# Reading a nanobody interface with trigger factor, side chain by side chain

Our target was trigger factor from a bioreactor metagenome, possibly a single domain of it: MVVEAVADAEKMEAADEDVETELKAMADQYKMEVDKLKEALRPENYAMVAQDIKMRKAVDFMFENAIVE

Our starting binder was this nanobody: QVQLQESGGGLVQAGDSLRLSCAASGRSFSSYTMGWFRQAPGKEREFVAASRSFTVYADSVKGRFTISRNNAKNTVYLQMNSLKPEDTAVYYCVAMEPPYAGSPPPEEYTDYWGQGTQVTVSS

Here is the predicted structure of the unmutated complex.
């Protein structure tokens, strides 16, 4: 709620490059090839990954700027 | 800091089912990628399953194992059906922090591991 409102207010978005970076990190954590991981990815999962990135950007912004209201 | 405690392991026969639980305490559970790894005697630790934005399984367990989570209870589960002797291992629950969005993957991730629970499948 608050995190999402911050993301929207600050126009935070996830680019395709952000999603690619996230998928590579996931593959490294799971000890698997990124192309193999991408085989499990569906359009709805892509949107969920992108939304998760957007929310994490908002959290980082809040910590960086000490938003307390 | 997250602390993880696995339970539900034991000795079973091939074809049996087991359900592992992993209770998490400490910081917010919902922000982590929760997963399971396993290590058979004399072998390297291997990935089993993980779930956050979407669920991924190792090929060796697809169709037999199901990961799920209950955020209200800070608990992740691994339902293991049609167990085989090859599934014999210590199973570890892992809480994995994803990198910050747009950043390159770090050389070293901050992961939190449980102490493990033994699953032994006899033929």

The site was mostly helical. In the starting complex, target Y30 lay among binder T33, F37, F47, A50, V56 and M96, while binder F54 rested in a hydrophobic patch including target M26, L37, L41 and V49. Binder R52 and D59 formed salt bridges with target D52 and K36, respectively, and CDR3 reached from target Q29 across to R56 and D60. Numbering runs sequentially along each chain and follows no antibody scheme.

Every structure and outcome here was computed, and none was confirmed by experiment. Each trial altered the running best, which at first was the starting nanobody.

## Trial 1: G102->A

We begin with G102->A in CDR3, where the variant was predicted to bind about as tightly as the running best. The glycine had only grazed target D18, and the alanine found no steady partner. Little was lost or gained, and the glycine stayed.

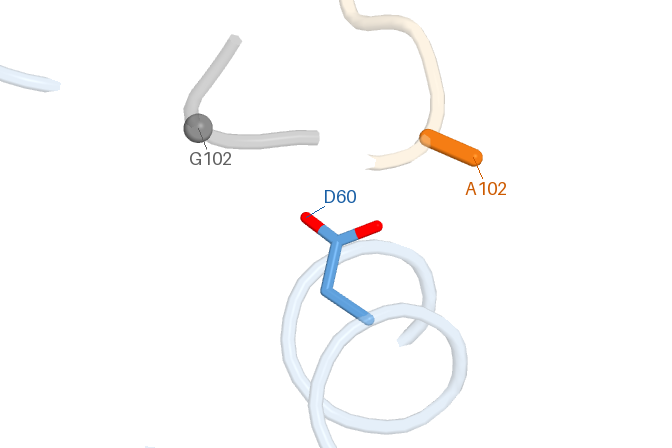
G102->A near target D60, with the old binder overlaid on the new pose, the old side chain in gray, the new one in orange and the target in blue. Only one of the repeated predictions is pictured each time, with dashes for its possible hydrogen bonds; the discussion ignores those that don't recur across predictions.

## Trial 2: Y100->E

Y100->E, compared with the running best, was predicted to preserve affinity. This CDR3 tyrosine had leaned on target D60, and glutamate put a like charge beside that aspartate. Meanwhile, binder A101 gained contact with target R56, which may have offset the repulsion. The substitution was not kept.

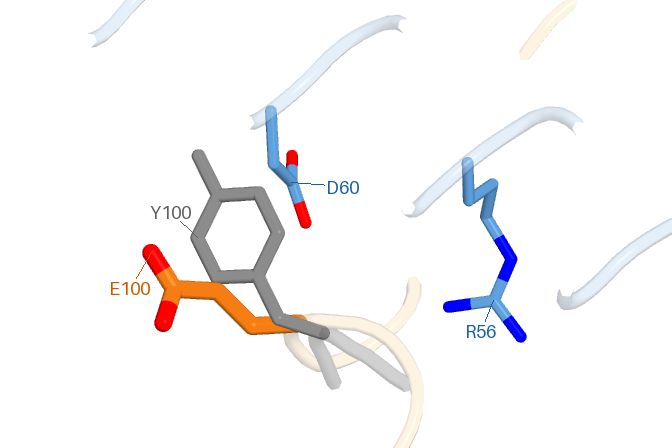
Y100->E with target R56 and D60.

## Trial 3: D59->Q and P98->N

The binder bearing D59->Q and P98->N underperformed the running best in the prediction. In CDR2, D59 had formed the salt bridge with target K36, while P98 in CDR3 had brushed target Q29 and R56. The variant could not be placed with confidence. Removing the charge or loosening the loop could each have hurt, and both substitutions were dropped.

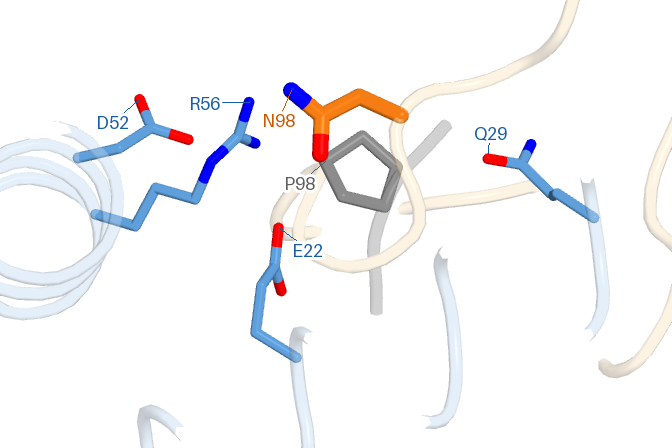
P98->N with target E22, Q29, D52 and R56.

## Trial 4: S53->K and D59->S

Binding after S53->K and D59->S, both in CDR2, was computed to be weaker. Binder S53 had sat against target M48 and V49, an unwelcoming surface for a charged lysine, and serine at 59 could not supply a salt bridge to target K36. With no reliable pose for the variant, either explanation remained an inference. Neither substitution went forward.

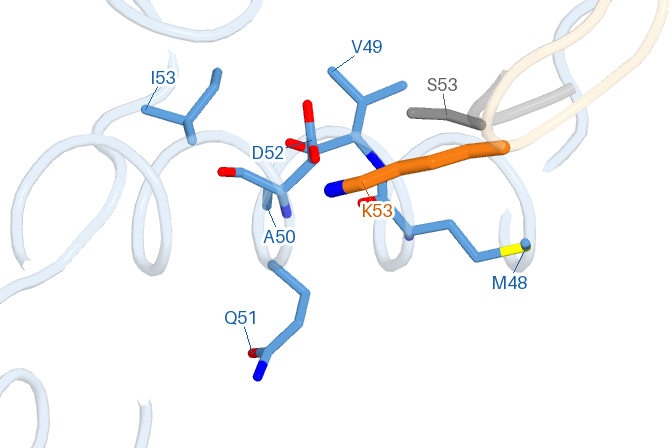
S53->K, with the variant overlaid on the earlier pose, beside target residues M48 through I53.

## Trial 5: V56->W

As a result of V56->W, predicted affinity decreased. This CDR2 valine had nestled against target Y30, M32 and L37, whereas the tryptophan variant had no trustworthy placement. A hydrophobic neighborhood does not always have room for more, and the large ring was probably too bulky. Valine stayed.

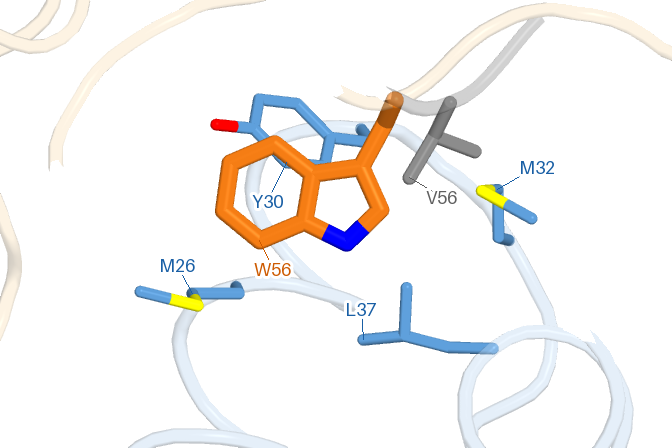
V56->W with target M26, Y30, M32 and L37.

## Trial 6: S103->L and P104->R

On to S103->L and P104->R in CDR3: predicted binding went up. The serine had scarcely reached target T21, and the proline had no steady partner. Now L103 lay against target R56 and K57, whose long side chains offer hydrocarbon surface beneath their charged tips. Binder R104 also touched target R56, despite their like charges.

Nearby, binder Y100 gained a backbone hydrogen bond to target E22, and binder A101 met target D18 and T21. The loop seemed to have settled differently, though neither substitution could be credited alone. The pair was carried forward in the new running best.

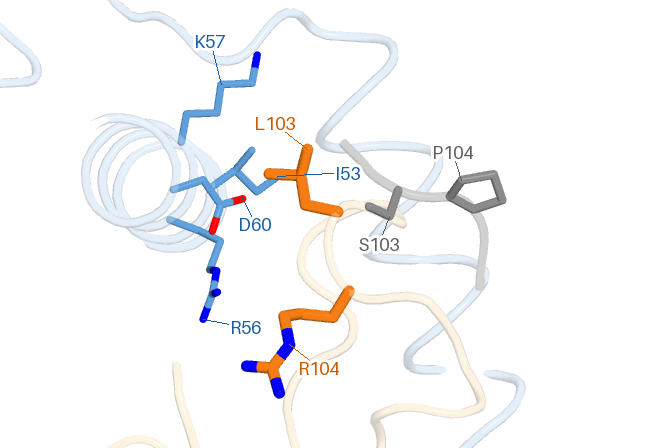
S103->L and P104->R with target I53, R56, K57 and D60, the old binder overlaid on the new pose.

## Trial 7: P99->A

As for P99->A, the variant was expected to bind much like the running best. The CDR3 proline had rested on target E22 and A25, which alanine only skimmed. Close contact from the ring was apparently dispensable, but removing it brought no advantage, so proline remained.

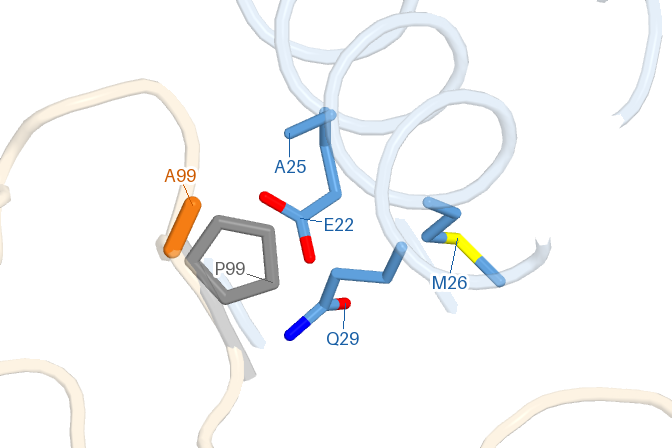
P99->A with target E22, A25, M26 and Q29.

## Trial 8: P99->K and Y100->M

P99->K with Y100->M, set against the running best, was predicted to reduce affinity. In CDR3, position 99 exchanged contact with target E22 and A25 for a backbone hydrogen bond to target R56. Position 100 lost its backbone bond to target E22 and lay against target I53 and K57 as well as R56.

Binder A101 also let go of target D18, T21 and E22. The new contacts apparently did not repay the loss along that helix, and the pair was discarded.

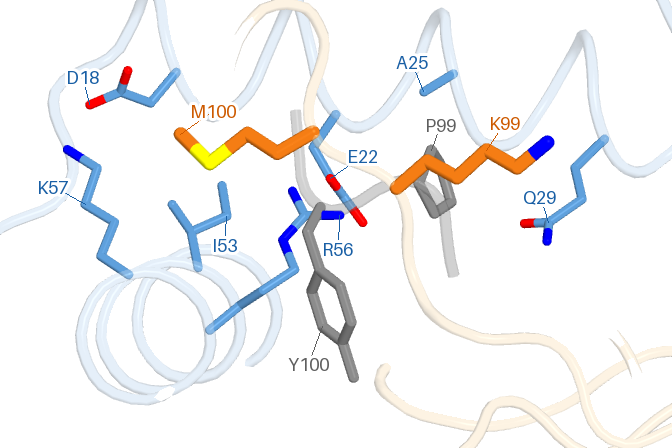
P99->K and Y100->M with target D18, E22, A25, Q29, I53, R56 and K57.

## Trial 9: L103->Y

The binder bearing L103->Y performed like the running best in the model. Leucine's contacts with target R56 and K57 disappeared, tyrosine made no lasting ones, and binder A101 left target D18. In possible compensation, binder P99 reached target M26, and the charge of binder R104 was no longer close to target R56. Leucine was retained, although it did not look essential.

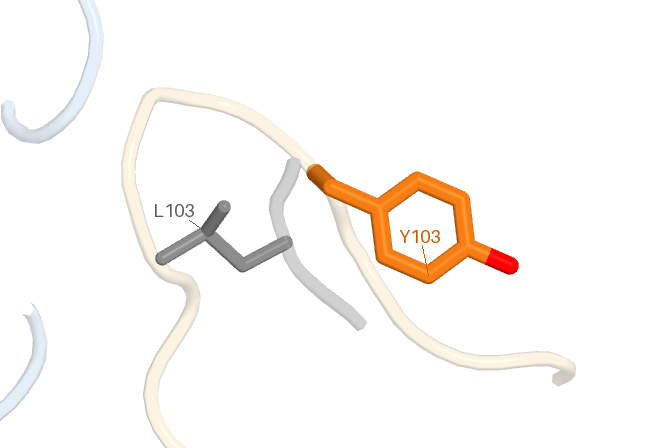
L103->Y, with the old binder overlaid on the new pose and no target residue near enough to draw.

## Trial 10: E97->Q

Binding after E97->Q was, by prediction, essentially unchanged. Both residues made a backbone hydrogen bond from CDR3 to target Q29, which plausibly explains why the side chain's charge mattered little. The running best kept its glutamate.

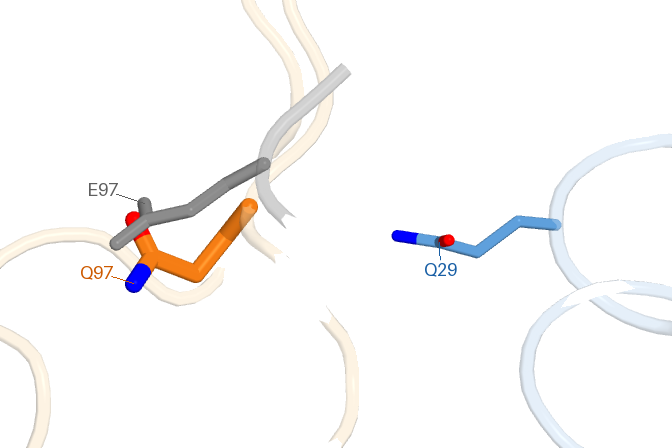
E97->Q with target Q29.

## Trial 11: R52->S and M96->I

Following R52->S and M96->I, modelled affinity held. In CDR2, serine gave up the salt bridge to target D52 and only brushed target M26 and Y30. In CDR3, isoleucine kept methionine's contact with target Q29 but lost Y30. Binder P99 did gain target M26, yet the contacts did not really explain why these losses cost so little. Neither substitution was adopted.

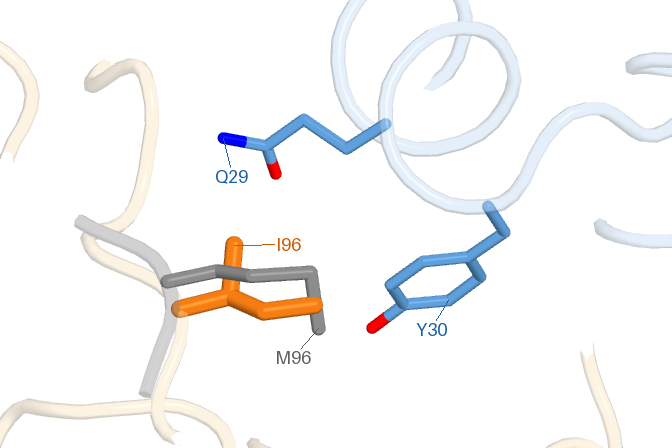
M96->I with target Q29 and Y30.

## Trial 12: T33->L

On to T33->L in CDR1: predicted binding went down sharply. Threonine had been part of the cluster around target Y30, and with leucine no dependable pose emerged. The likeliest reading is that the longer side chain crowded the space the target's ring needed. Threonine stayed.

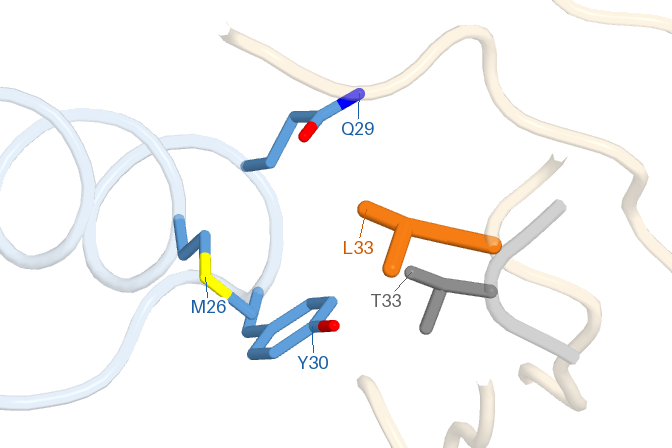
T33->L with target M26, Q29 and Y30.

## Trial 13: F54->Y and E108->P

As for F54->Y with E108->P, this binder was predicted to hold the target more loosely. In CDR2, tyrosine kept target M26, L41 and V49 and added M48, but lost L23, L37, A40 and N45. Its hydroxyl may have been a poor match for so greasy a patch.

Position 108 in CDR3 made no steady target contact before or after, although proline could have altered the loop. The blame could not be divided, and both were left behind.

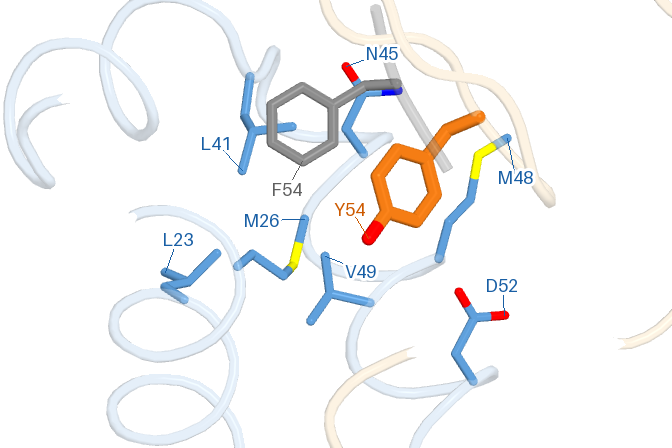
F54->Y with target L23, M26, L41, N45, M48, V49 and D52.

## Trial 14: S53->L

S53->L, compared with the running best, was predicted to enhance affinity. The CDR2 serine had touched target M48 and hydrogen-bonded to target D52. Leucine gave up that bond and spread across target M48, V49 and D52. Elsewhere, binder P99 gained target M26 and binder F54 lost target L23.

Covering the nonpolar surface was probably worth more than the hydrogen bond. That would also fit the poorer result with lysine here, though lysine had come with a second substitution. L53 joined L103 and R104 in the running best.

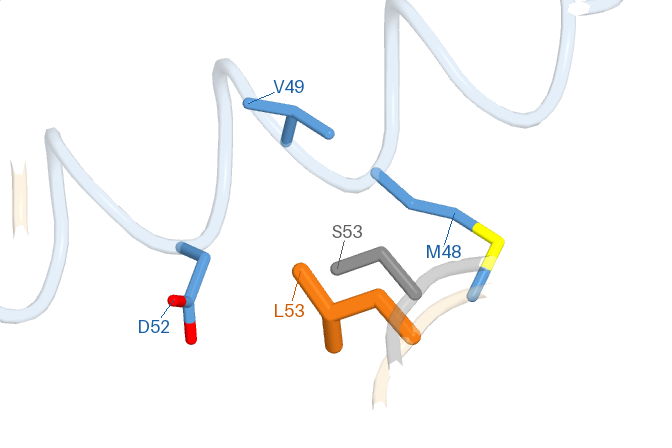
S53->L with target M48, V49 and D52.

## Trial 15: R52->H

The binder bearing R52->H fell short of the running best in predicted binding. Histidine, shorter and mostly uncharged, hardly reached target D52, where arginine had made a salt bridge. Binder F54 regained target L23.

The lost bridge cannot be the whole story, because serine had been tolerated here, alongside M96->I and before L53 arrived. Perhaps the bridge mattered more once position 53 no longer hydrogen-bonded to target D52, or perhaps the ring fitted badly. Arginine stayed.

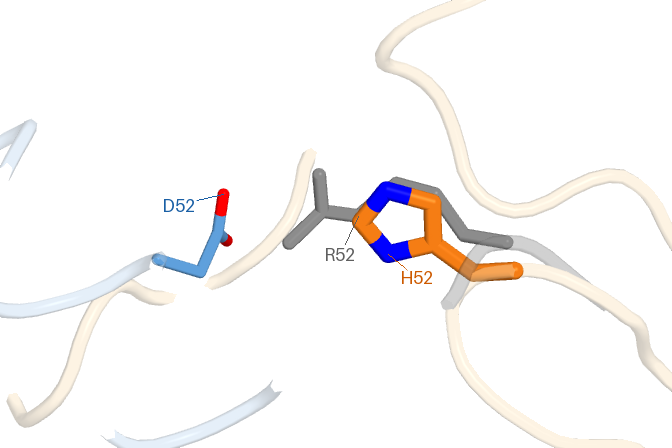
Binder R52->H with target D52.

## Trial 16: A101->Y and L103->E

Binding after A101->Y and L103->E was computed to be reduced. Alanine had lain by target D18, T21 and E22. Tyrosine still hydrogen-bonded to E22, but now met target I53, R56 and K57 and made a backbone bond to D60. Glutamate traded leucine's contacts with target R56 and K57 for a backbone bond to target E64, bringing like charges together.

Binder L53 also lost target M48. Either a rearranged CDR3 or the repulsion could have been responsible, and the pair was rejected.

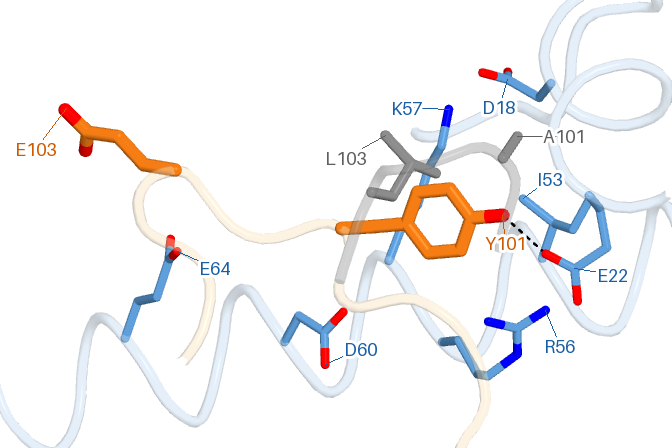
A101->Y and L103->E with target D18, E22, I53, R56, K57, D60 and E64, the old binder overlaid on the new pose.

## Trial 17: G102->A

As a result of G102->A, predicted affinity increased. Glycine had no steady partner, whereas alanine settled against target D18 and T21. Binder A101 gave up T21, and binder Y100 gained a hydrogen bond to target D52.

Recall that this same substitution made no real difference in the starting nanobody. The intervening changes, most plausibly those at 103 and 104, seemed to have positioned CDR3 where a methyl group could be useful. A102 became part of the running best.

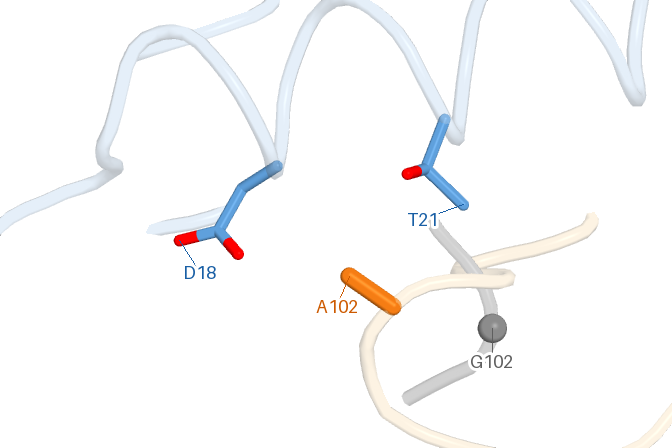
G102->A with target D18 and T21, the old binder overlaid on the new pose.

## Trial 18: A50->F and M96->K

On to A50->F and M96->K: expected binding dropped steeply. A50 in CDR2 and M96 in CDR3 had both bordered target Y30, with M96 also touching target Q29. The variant had no convincing pose. Extra bulk or a charge beside the ring might have disrupted the cluster, but neither was tested alone. Both were discarded.

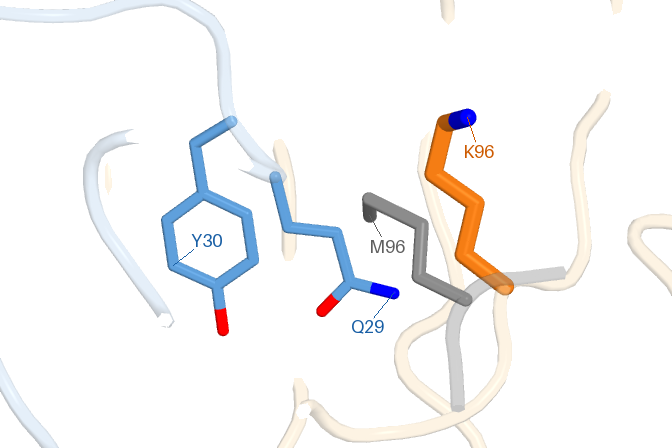
M96->K with target Q29 and Y30.

## Trial 19: L103->D

As for L103->D, the variant was predicted to bind far more loosely. Aspartate lost leucine's contacts with target R56 and K57 and made no steady replacement, despite their opposite charge. Further away, binder F37 lost target Y30 and K31, and binder P99 lost target Q29.

Tyrosine had shed the same local contacts harmlessly, so their loss alone was an unlikely cause. Negative charge, perhaps repelled by target D60 and E64, would better fit both this result and the glutamate pair. Leucine stayed.

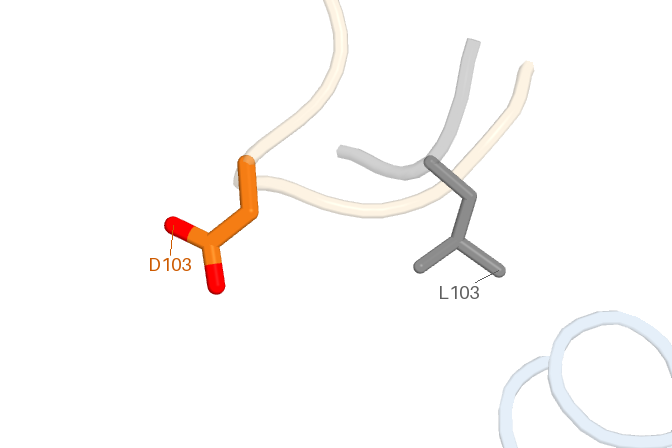
L103->D, with the old binder overlaid on the new pose and no target residue within drawing range.

## What this target wants from a binder

The overall best design came from trial 17: QVQLQESGGGLVQAGDSLRLSCAASGRSFSSYTMGWFRQAPGKEREFVAASRLFTVYADSVKGRFTISRNNAKNTVYLQMNSLKPEDTAVYYCVAMEPPYAALRPPEEYTDYWGQGTQVTVSS

It carried S53->L, G102->A, S103->L and P104->R. Its interface was modelled with confidence, and its predicted binding was far better than that of the starting nanobody.

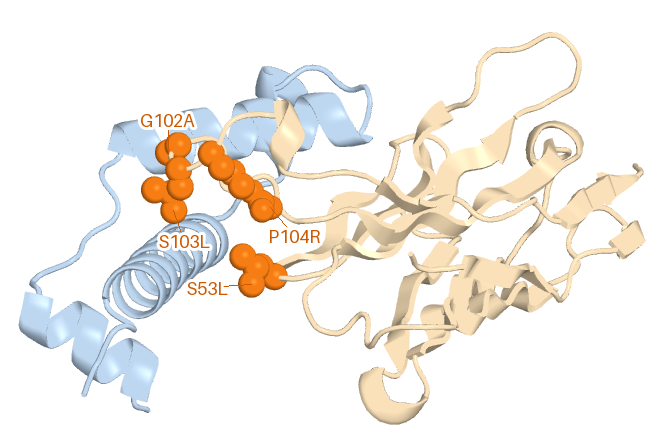
The whole final complex, with the target in pale blue, the binder in pale orange and the side chains that differ from the start as orange spheres.

The predictions favored a close fit around target Y30, with compact binder residues at T33, A50 and V56, completed by F37, F47 and M96. They favored hydrophobic side chains in CDR2, with phenylalanine at 54 against target M26, L37, L41 and V49, and leucine at 53 over target M48 and V49. The best design also kept binder R52 and D59 paired with target D52 and K36, although the first bridge was dispensable in one setting and the second was never tested alone.

In CDR3, the predictions favored backbone hydrogen bonds to target E22 and Q29, small residues at 101 and 102, and the pair L103 and R104 beside target R56. Alanine at 102 helped only in the later design, while glutamine at 97, alanine at 99 and tyrosine at 103 were tolerated.

The things to avoid, on these predictions, were added bulk around target Y30 and an acidic side chain at binder position 103. Less certainly, since the evidence came from paired substitutions, they also argued against a charge at 53, a hydroxyl at 54, and changes that drew CDR3 away from target D18 and T21.